A binder for this site on anaerobic dehydrogenase faces a mixed surface: a lysine, a patch of aromatic and aliphatic side chains, a partly nonpolar loop and an acidic tail. The problem is to cover the nonpolar parts while finding partners for polar groups that lose their water.

The target sequence is: MAEFTKVSKVLLESNGIYFIECPGCKTLHPLHVGQHHKVRWDFDGNLEKPTFSPSLMVNGGHSSQCHSFIRNGQIQFLSDCHHALAGQTVDLPEVEEL

The starting antibody Fv is: VH: EVQLQESGPSLVKPSQTLSLTCSVTGDPSSYEVWSWIRKFPGNKLEYMGYINFNGKTYYHPSLKSRISITRDTSKNQYYLQLNSVTTEDTATYYCASETRPVWGAGTTVTVSS VL: DIVLTQSPATLSVTPGDSVSLSCRASQSLGFSLHWYQQKSHESPRLLIKYIMLRRSGIPSRFSGSGSGTDFTLSINSVETEDFGMYFCQQSRELPETFGGGTKLEIK

Backbone model:
Amino acid sequence: MAEFTKVSKVLLESNGIYFIECPGCKTLHPLHVGQHHKVRWDFDGNLEKPTFSPSLMVNGGHSSQCHSFIRNGQIQFLSDCHHALAGQTVDLPEVEEL
Amino acid sequence: EVQLQESGPSLVKPSQTLSLTCSVTGDPSSYEVWSWIRKFPGNKLEYMGYINFNGKTYYHPSLKSRISITRDTSKNQYYLQLNSVTTEDTATYYCASETRPVWGAGTTVTVSS
Amino acid sequence: DIVLTQSPATLSVTPGDSVSLSCRASQSLGFSLHWYQQKSHESPRLLIKYIMLRRSGIPSRFSGSGSGTDFTLSINSVETEDFGMYFCQQSRELPETFGGGTKLEIK
Repeated sequence: MAEFTKVSKVLLESNGIYFIECPGCKTLHPLHVGQHHKVRWDFDGNLEKPTFSPSLMVNGGHSSQCHSFIRNGQIQFLSDCHHALAGQTVDLPEVEEL
Repeated sequence: EVQLQESGPSLVKPSQTLSLTCSVTGDPSSYEVWSWIRKFPGNKLEYMGYINFNGKTYYHPSLKSRISITRDTSKNQYYLQLNSVTTEDTATYYCASETRPVWGAGTTVTVSS
Repeated sequence: DIVLTQSPATLSVTPGDSVSLSCRASQSLGFSLHWYQQKSHESPRLLIKYIMLRRSGIPSRFSGSGSGTDFTLSINSVETEDFGMYFCQQSRELPETFGGGTKLEIK
């Protein structure tokens, strides 16, 4: 298991990858910011209220599809999510301690 | 924080409708999802379904013909209705808030003639 | 439906022993694997979510590990309060499913 570090109330980090808790999918979503990854996000560097650009699509086209924007410490779920929080904007959950 | 408590009959006859209430106290989030889960004799757990903050429901495919999950948000109450019960529906029934998560204390329902 | 198979069905141990409880999934779960404890006459209590994140208030002797389809809950130095049922649960797809449980009991 890769080692994880809690870098803020809402962000985990492992090997240069950031992770958020997704309350819609009940899982962790990875966000790659390094230049060595084919799919990567621009991160504003705000650990407490992060913004990642562009949108995050997880499992596109599958029954577990999750589509969101992460802006100013909130997750904005688009209506095409296949979970209970579709269309809702919520604060990013605080991650538990390791 | 949030507390959940299930209430309803402890004994229901076969072919009747089982009706349970989940009463919520405390400070639930505006985006909460409420679910029903049951535990059969022998410790098998089954996720029955949910109702979300917009009233959208999900039902386990094996139950969808006889289950209804509804709400009265003004009373902070959430309801389970299970039609045409058999002895195989004997279980402890729990409601839960999914975003925490937090489970209620559970209520045991026996289906018997 | 995703099937979760827990083993062993029962673990009989003396307080102070260290144990591992297994959960195997019929398909890959990513991070969507969680562990619950249920003591007699109590509701289930979340111990660990997302394989390894311990919920606030859960003693550090509990830890989770694994990936893919194979997951483990470890208890280092079991205490008398730890006896009871342990369930894994997946949130990867609906319907959410639970393992059959492992009973941790005193030897």

Numbering is sequential along each chain. Nothing here has been assayed; all structures and effects on binding are a model's predictions. Each round alters the parent sequence, the best design so far.

Round 1 combines VH N52V with VL R54Q and R92Y. Once these changes are made, the binder is predicted to grip more loosely than the parent sequence. VH Asn52 and VL Arg92 trade hydrogen bonds, to the target's Ala84 backbone and Ser64 respectively, for simple packing, and VL Gln54 lacks the arginine's backbone bond to target Glu97. Lost hydrogen bonding plausibly explains the decline, though no change is isolated.

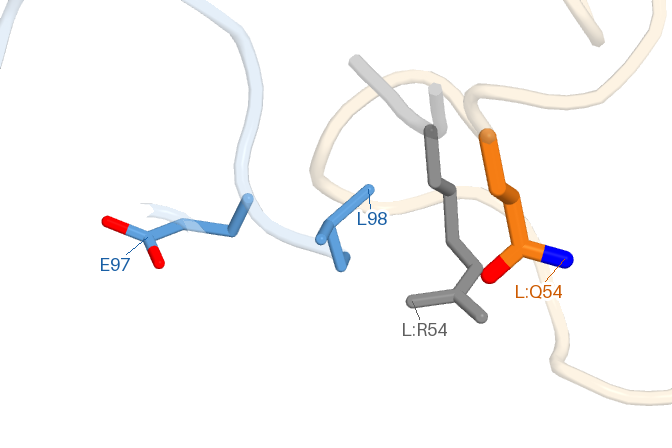
VL R54Q is shown with the old side chain gray, the new one orange, and target Glu97 and Leu98 blue. Dashes in these pictures mark polar contacts in a single prediction; a bond that most other predictions lack is treated as absent in the text.

Upon VL R55N, in round 2, the complex is predicted to form far less readily. Arg55 only grazes target Glu96, yet the variant has no reliable binding geometry. Direct contacts do not explain this; the arginine may attract the acidic tail from a distance or support its own loop.

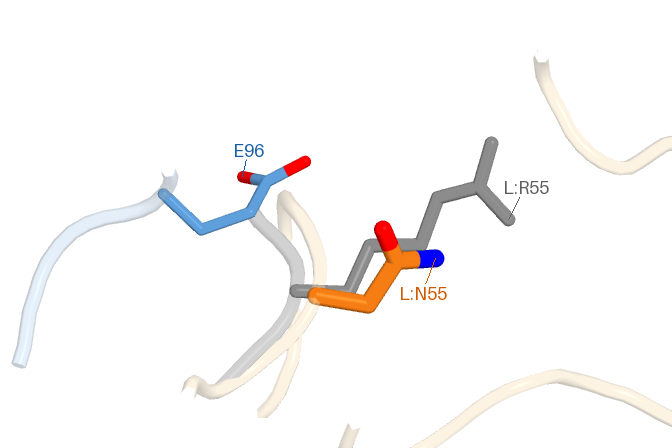
VL R55N is overlaid on the earlier pose beside target Glu96.

In round 3, the computed effect of VL R54Y, S56A and S91R on binding is a large reduction. In the parent sequence, Arg54 and Ser56 use their backbones to hold target Glu97 and Glu96, while Ser91 bonds to the backbone of target Lys26. The variant cannot be placed with confidence. An arginine beside that lysine could bring both crowding and repulsion.

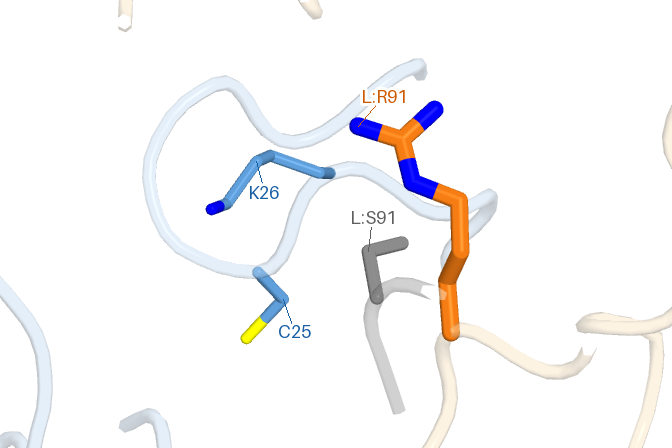
VL S91R is shown with target Cys25 and Lys26.

Round 4 tries VL R55M, which appears to compromise predicted binding severely. Arginine's glancing contact with target Glu96 gives way to an uncertain arrangement of the whole complex. Methionine is long and flexible but uncharged, so length alone seems no substitute for the guanidinium group.

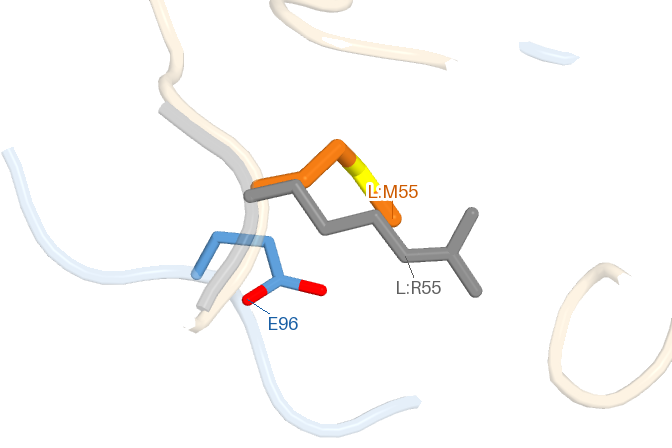
VL R55M is superimposed on the earlier pose near target Glu96.

What VL F31T does to modelled binding in round 5 is reduce it sharply. Phe31 lies against the target's Phe4, Phe19 and Leu28, and with threonine no dependable complex emerges. A short, partly polar side chain probably cannot cover this hydrophobic patch.

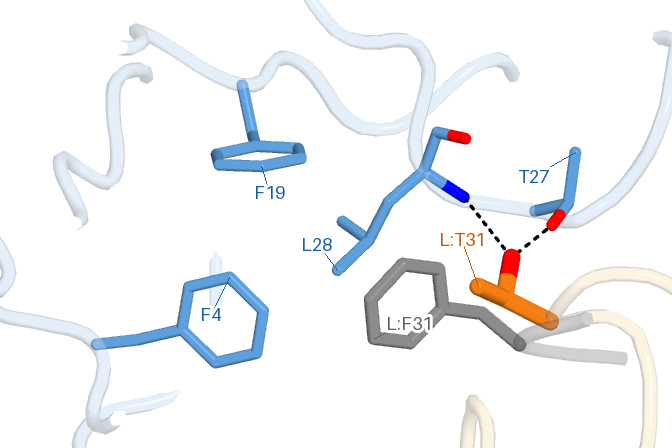
VL F31T is shown with target Phe4, Phe19, Thr27 and Leu28.

Round 6 brings VH Y50F with VL S32L and Y50M, a set expected to weaken the complex greatly. Originally, VH Tyr50 touches target Ala84, VL Ser32 bonds to target Thr27, and VL Tyr50 bonds to target Glu21 while lying across Lys26, Thr27 and Leu28. The variant's placement is unresolved. Losing both ring and hydroxyl at VL 50 is a likely contributor.

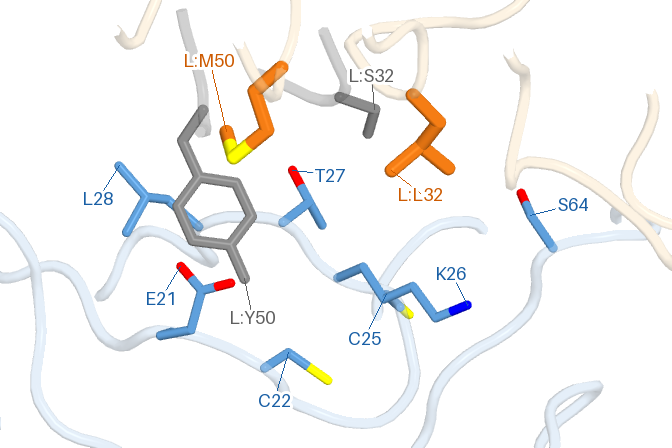
VL Y50M and S32L appear among target residues including Glu21, Lys26, Thr27 and Leu28.

Once VH S30E, Y50W and F53P are made in round 7, the binder is predicted to grip more tightly. Trp50 extends the tyrosine's contact with target Ala84 to His83. Pro53 keeps target Gln88 but gives up Leu85, and position 30 still has no steady partner. Nearby, VH Asn54 gains a hydrogen bond to Gln88 and VH Val33 reaches Leu85. The broader ring and a reseated loop may both help. All three changes pass into the parent sequence.

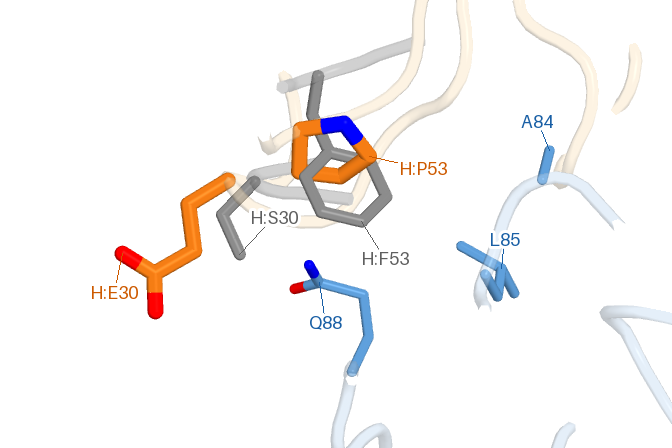
VH F53P and S30E are shown with target Ala84, Leu85 and Gln88.

Upon VL S32G, in round 8, the complex is expected to form about as readily as before. Serine's hydrogen bond to target Thr27 disappears, and glycine only brushes Lys26 and Thr27. That bond seems worth little, perhaps because water serves equally well. The parent sequence keeps serine.

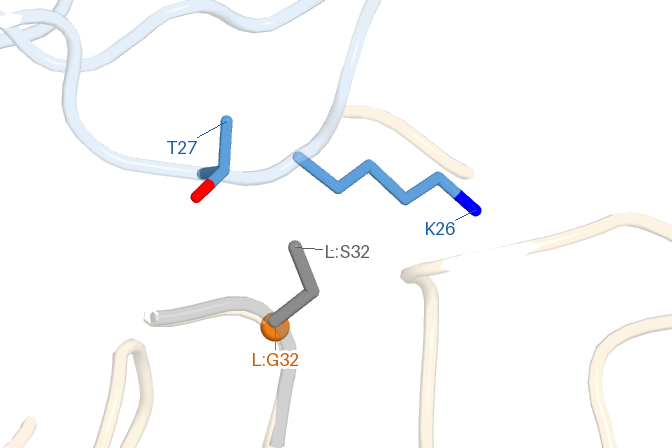
VL S32G is shown beside target Lys26 and Thr27.

In round 9, the predicted effect of VH E98D with VL F31Q and S32Y is a steep reduction in binding. The changes shorten an acid paired with target Lys26, put an amide where VL Phe31 covers the hydrophobic patch, and add bulk beside target Thr27. Any could contribute, and no trustworthy structure is available to separate them.

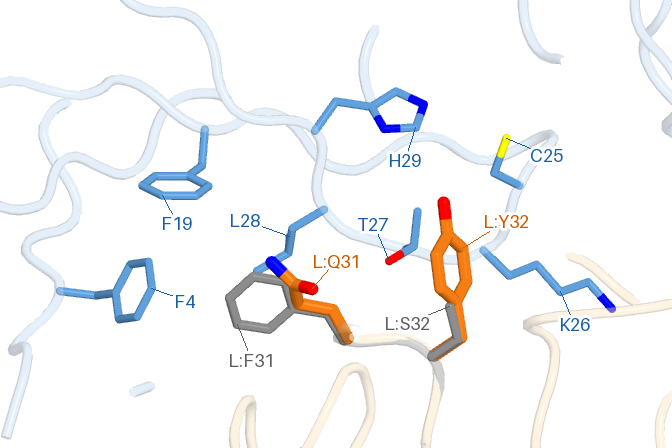
VL F31Q and S32Y are overlaid on the earlier pose near target Phe4, Phe19, Thr27 and Leu28.

Round 10 makes VL R55G, which appears to compromise modelled binding. Glycine, like arginine, scarcely meets target Glu96, but its neighbours suffer: VL Arg54 and Ser56 lose their backbone bonds to the tail, and VL Lys49 stops packing against that glutamate. Arg55 may therefore organize this loop against the tail. The contacts do not show why glycine costs less than asparagine or methionine.

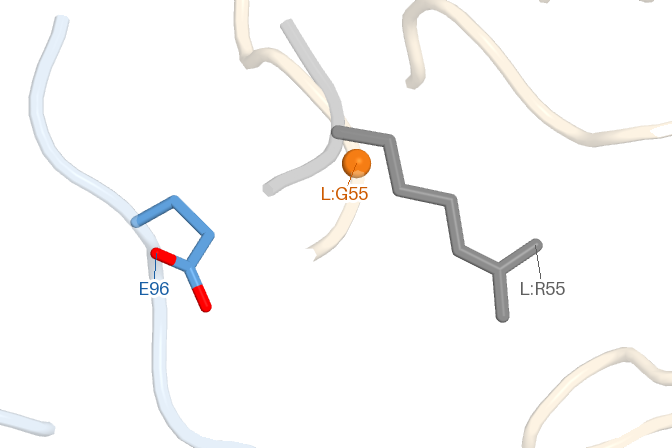
VL R55G is shown with target Glu96.

What round 11's VH V33T, VL L94D and VL E96D do to predicted binding is reduce it greatly. Valine's packing against target Ala84 and Leu85 dwindles to a faint touch on Ala84. VL Asp96 keeps the salt bridge to target Lys26 but loses glutamate's packing there, while VL 94 remains without a steady contact. Preserving the charge pair is apparently not enough when the surrounding nonpolar fit erodes.

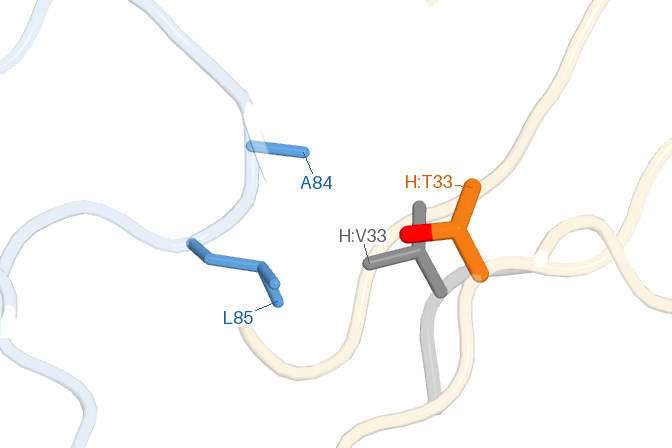
VH V33T is shown with target Ala84 and Leu85.

Round 12 introduces VL S32A, Y50R and E96K, which are expected to weaken the complex drastically. In the parent sequence, Ser32 bonds to target Thr27, Tyr50 rests against target Lys26 and its neighbours, and VL Glu96 pairs with that lysine. No convincing geometry survives. Repulsion between Lys26 and the new positive charges is a likelier cause than losing the serine hydroxyl, which was dispensable in round 8.

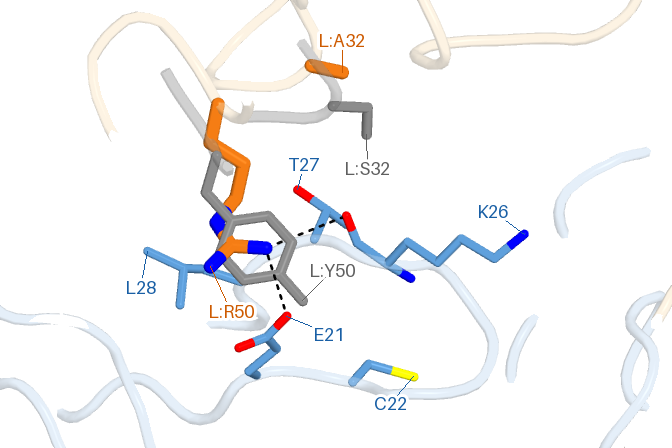
VL Y50R and S32A are shown with target Glu21, Lys26, Thr27 and Leu28.

Once VH P53G and VL L53E and R55W are made in round 13, the binder is predicted to grip far more loosely. VH Pro53 had contacted target Gln88, and VL Leu53 the target's Leu12 and Leu98; the new contacts cannot be assigned. A carboxylate seems ill suited to leucines beside an acidic tail, although losing VL Arg55 might suffice alone.

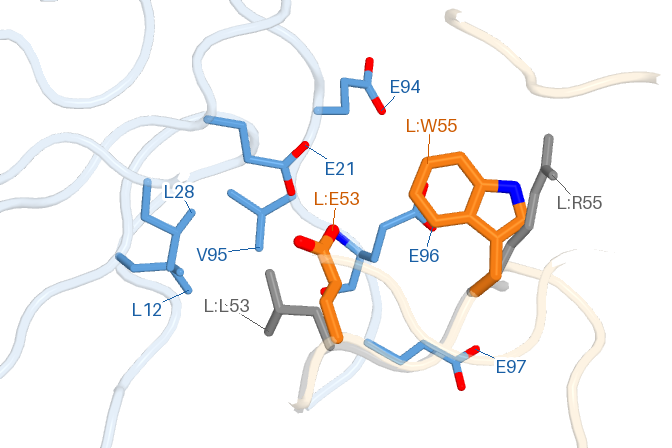
VL L53E and R55W are laid over the earlier pose near target Leu12, Glu21, Val95 and Glu96.

Upon VH Y31Q and P53Q with VL F31L, in round 14, the modelled complex forms far less readily. The original rings meet target Val90, Gln88 and the patch around Phe19, respectively, and the variant finds no settled orientation. Leucine is still nonpolar, hinting that the patch needs aromatic breadth, but the VH changes cloud that inference.

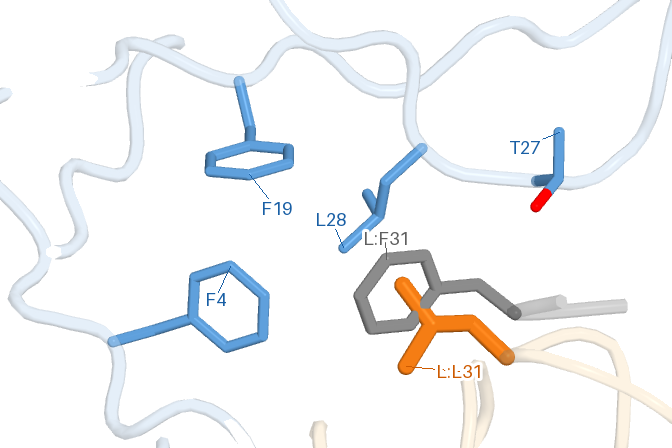
VL F31L is shown with target Phe4, Phe19, Thr27 and Leu28.

In round 15, the computed effect of VL F31M, S32P and R54Y on binding is a large reduction. The changes affect the ring on the hydrophobic patch, the serine bonded to target Thr27, and the arginine bonded to the backbone of target Glu97 and Leu98. The resulting geometry is uncertain. Methionine lacks a flat face, and the adjacent proline may distort the loop.

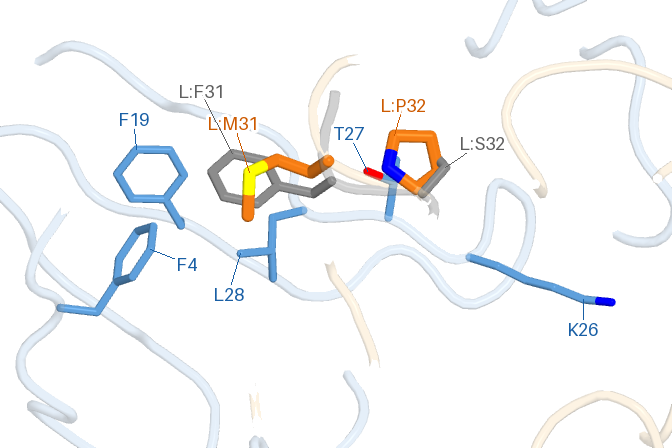
VL F31M and S32P appear with target Phe4, Phe19, Lys26, Thr27 and Leu28.

Round 16 makes VL M52F, which appears to boost predicted binding. Methionine touches only target Phe4, whereas phenylalanine also reaches Leu28 and Leu98. Its rigid ring plausibly fills the space between the hydrophobic patch and the end of the tail. This gain belongs to a single change, which joins the parent sequence.

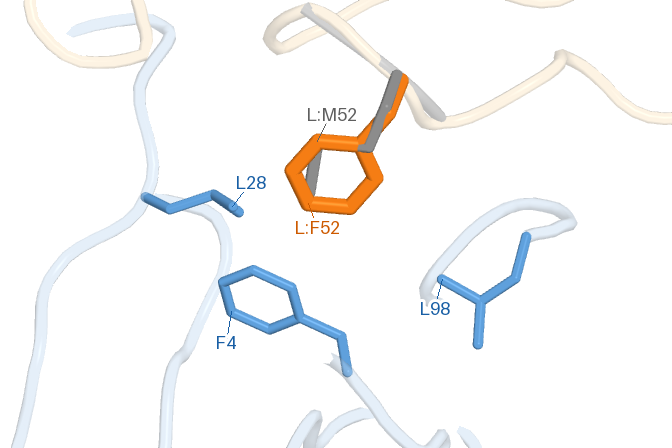
VL M52F is shown with target Phe4, Leu28 and Leu98.

What VH Y31Q with VL Y50A and R54Y does to computed binding in round 17 is cut it sharply. VH Gln31 retains the contact with target Val90, and VL Tyr54 keeps the backbone bond to target Glu97 while adding contacts along the tail. VL Ala50, however, touches only target Leu28, surrendering Glu21, Lys26 and Thr27. VL Phe52 also loses Leu28, and VL Ser56 its bond to the tail. Removing Tyr50 is the most plausible cause, and new contacts nearby seem not to compensate.

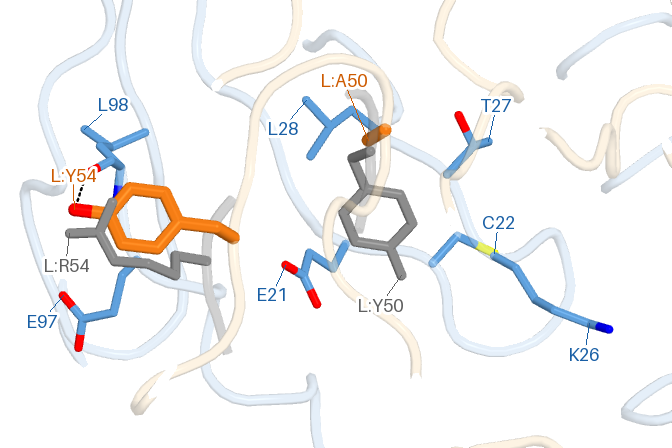
VL R54Y and Y50A appear among target residues including Glu21, Lys26, Leu28, Glu97 and Leu98.

Round 18 combines VH T99L with VL S91T and L94Y, which together are expected to strengthen the complex. VH Leu99 settles against target Leu85, which threonine hardly reached. VL Thr91 preserves serine's packing and hydrogen bond at target Lys26, and VL Tyr94 skims target His82, His83 and Ala84, where leucine had no steady contact. VH Val33 loses Leu85 and VH Pro53 loses Gln88. Better burial of Leu85 may outweigh those losses, though credit cannot be divided. All three changes are kept.

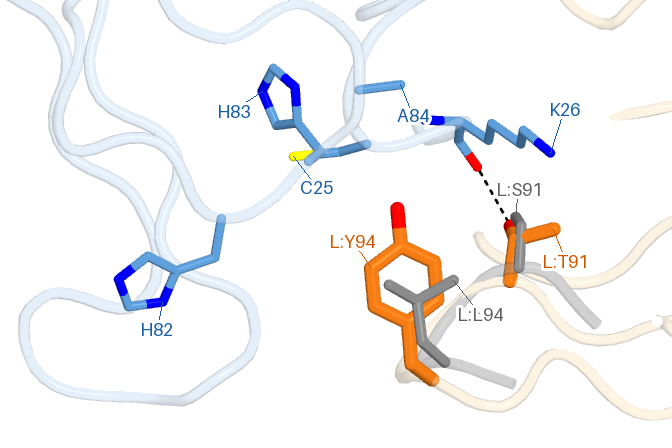
VL S91T and L94Y are shown with target Cys25, Lys26, His82, His83 and Ala84.

The best design overall carries VH S30E, Y50W, F53P and T99L with VL M52F, S91T and L94Y. It is predicted to bind far better than the starting Fv, through a confidently modelled interface.

Its sequence is: VH: EVQLQESGPSLVKPSQTLSLTCSVTGDPSEYEVWSWIRKFPGNKLEYMGWINPNGKTYYHPSLKSRISITRDTSKNQYYLQLNSVTTEDTATYYCASELRPVWGAGTTVTVSS VL: DIVLTQSPATLSVTPGDSVSLSCRASQSLGFSLHWYQQKSHESPRLLIKYIFLRRSGIPSRFSGSGSGTDFTLSINSVETEDFGMYFCQQTREYPETFGGGTKLEIK

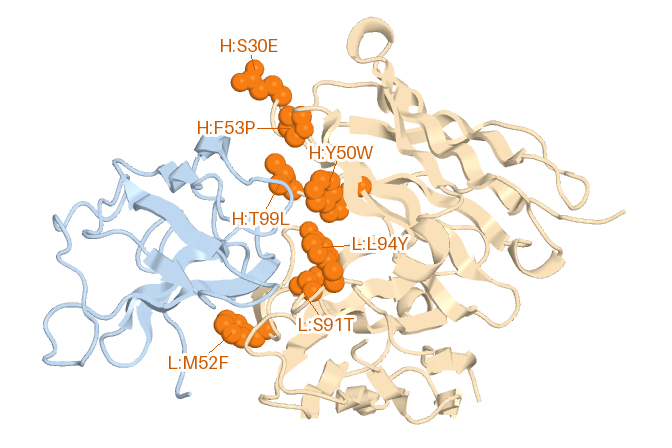
The final complex shows the target in pale blue and the binder in pale orange, with side chains that differ from the start as orange spheres.

For this target, the predictions favor aromatic rings at VL 31 and 52 over the target's Phe4, Phe19 and Leu28 patch, and a tyrosine at VL 50 spanning target Glu21 and Lys26 through Leu28. Around Lys26, they favor keeping glutamates at VH 98 and VL 96 and a small hydroxyl residue at VL 91. The target's tail is best met by VL Lys49, a nonpolar VL 53 and the backbone of VL 54 and 56, with VL Arg55 retained despite its scant contact. The target loop from His83 to Gln88 suits nonpolar VH Val33, Trp50 and Leu99, with hydrogen bonds from VH Asn52 and Asn54, although these preferences rest on combined changes.

The predictions most directly discourage replacing VL Arg55 or putting a small polar residue at VL 31. VL 32 can lose its hydroxyl, but bulk or proline there occurs only in poorly faring combinations. Similar joint evidence argues against removing the ring at VL 50, placing an acid at VL 53, or bringing positive charge near target Lys26.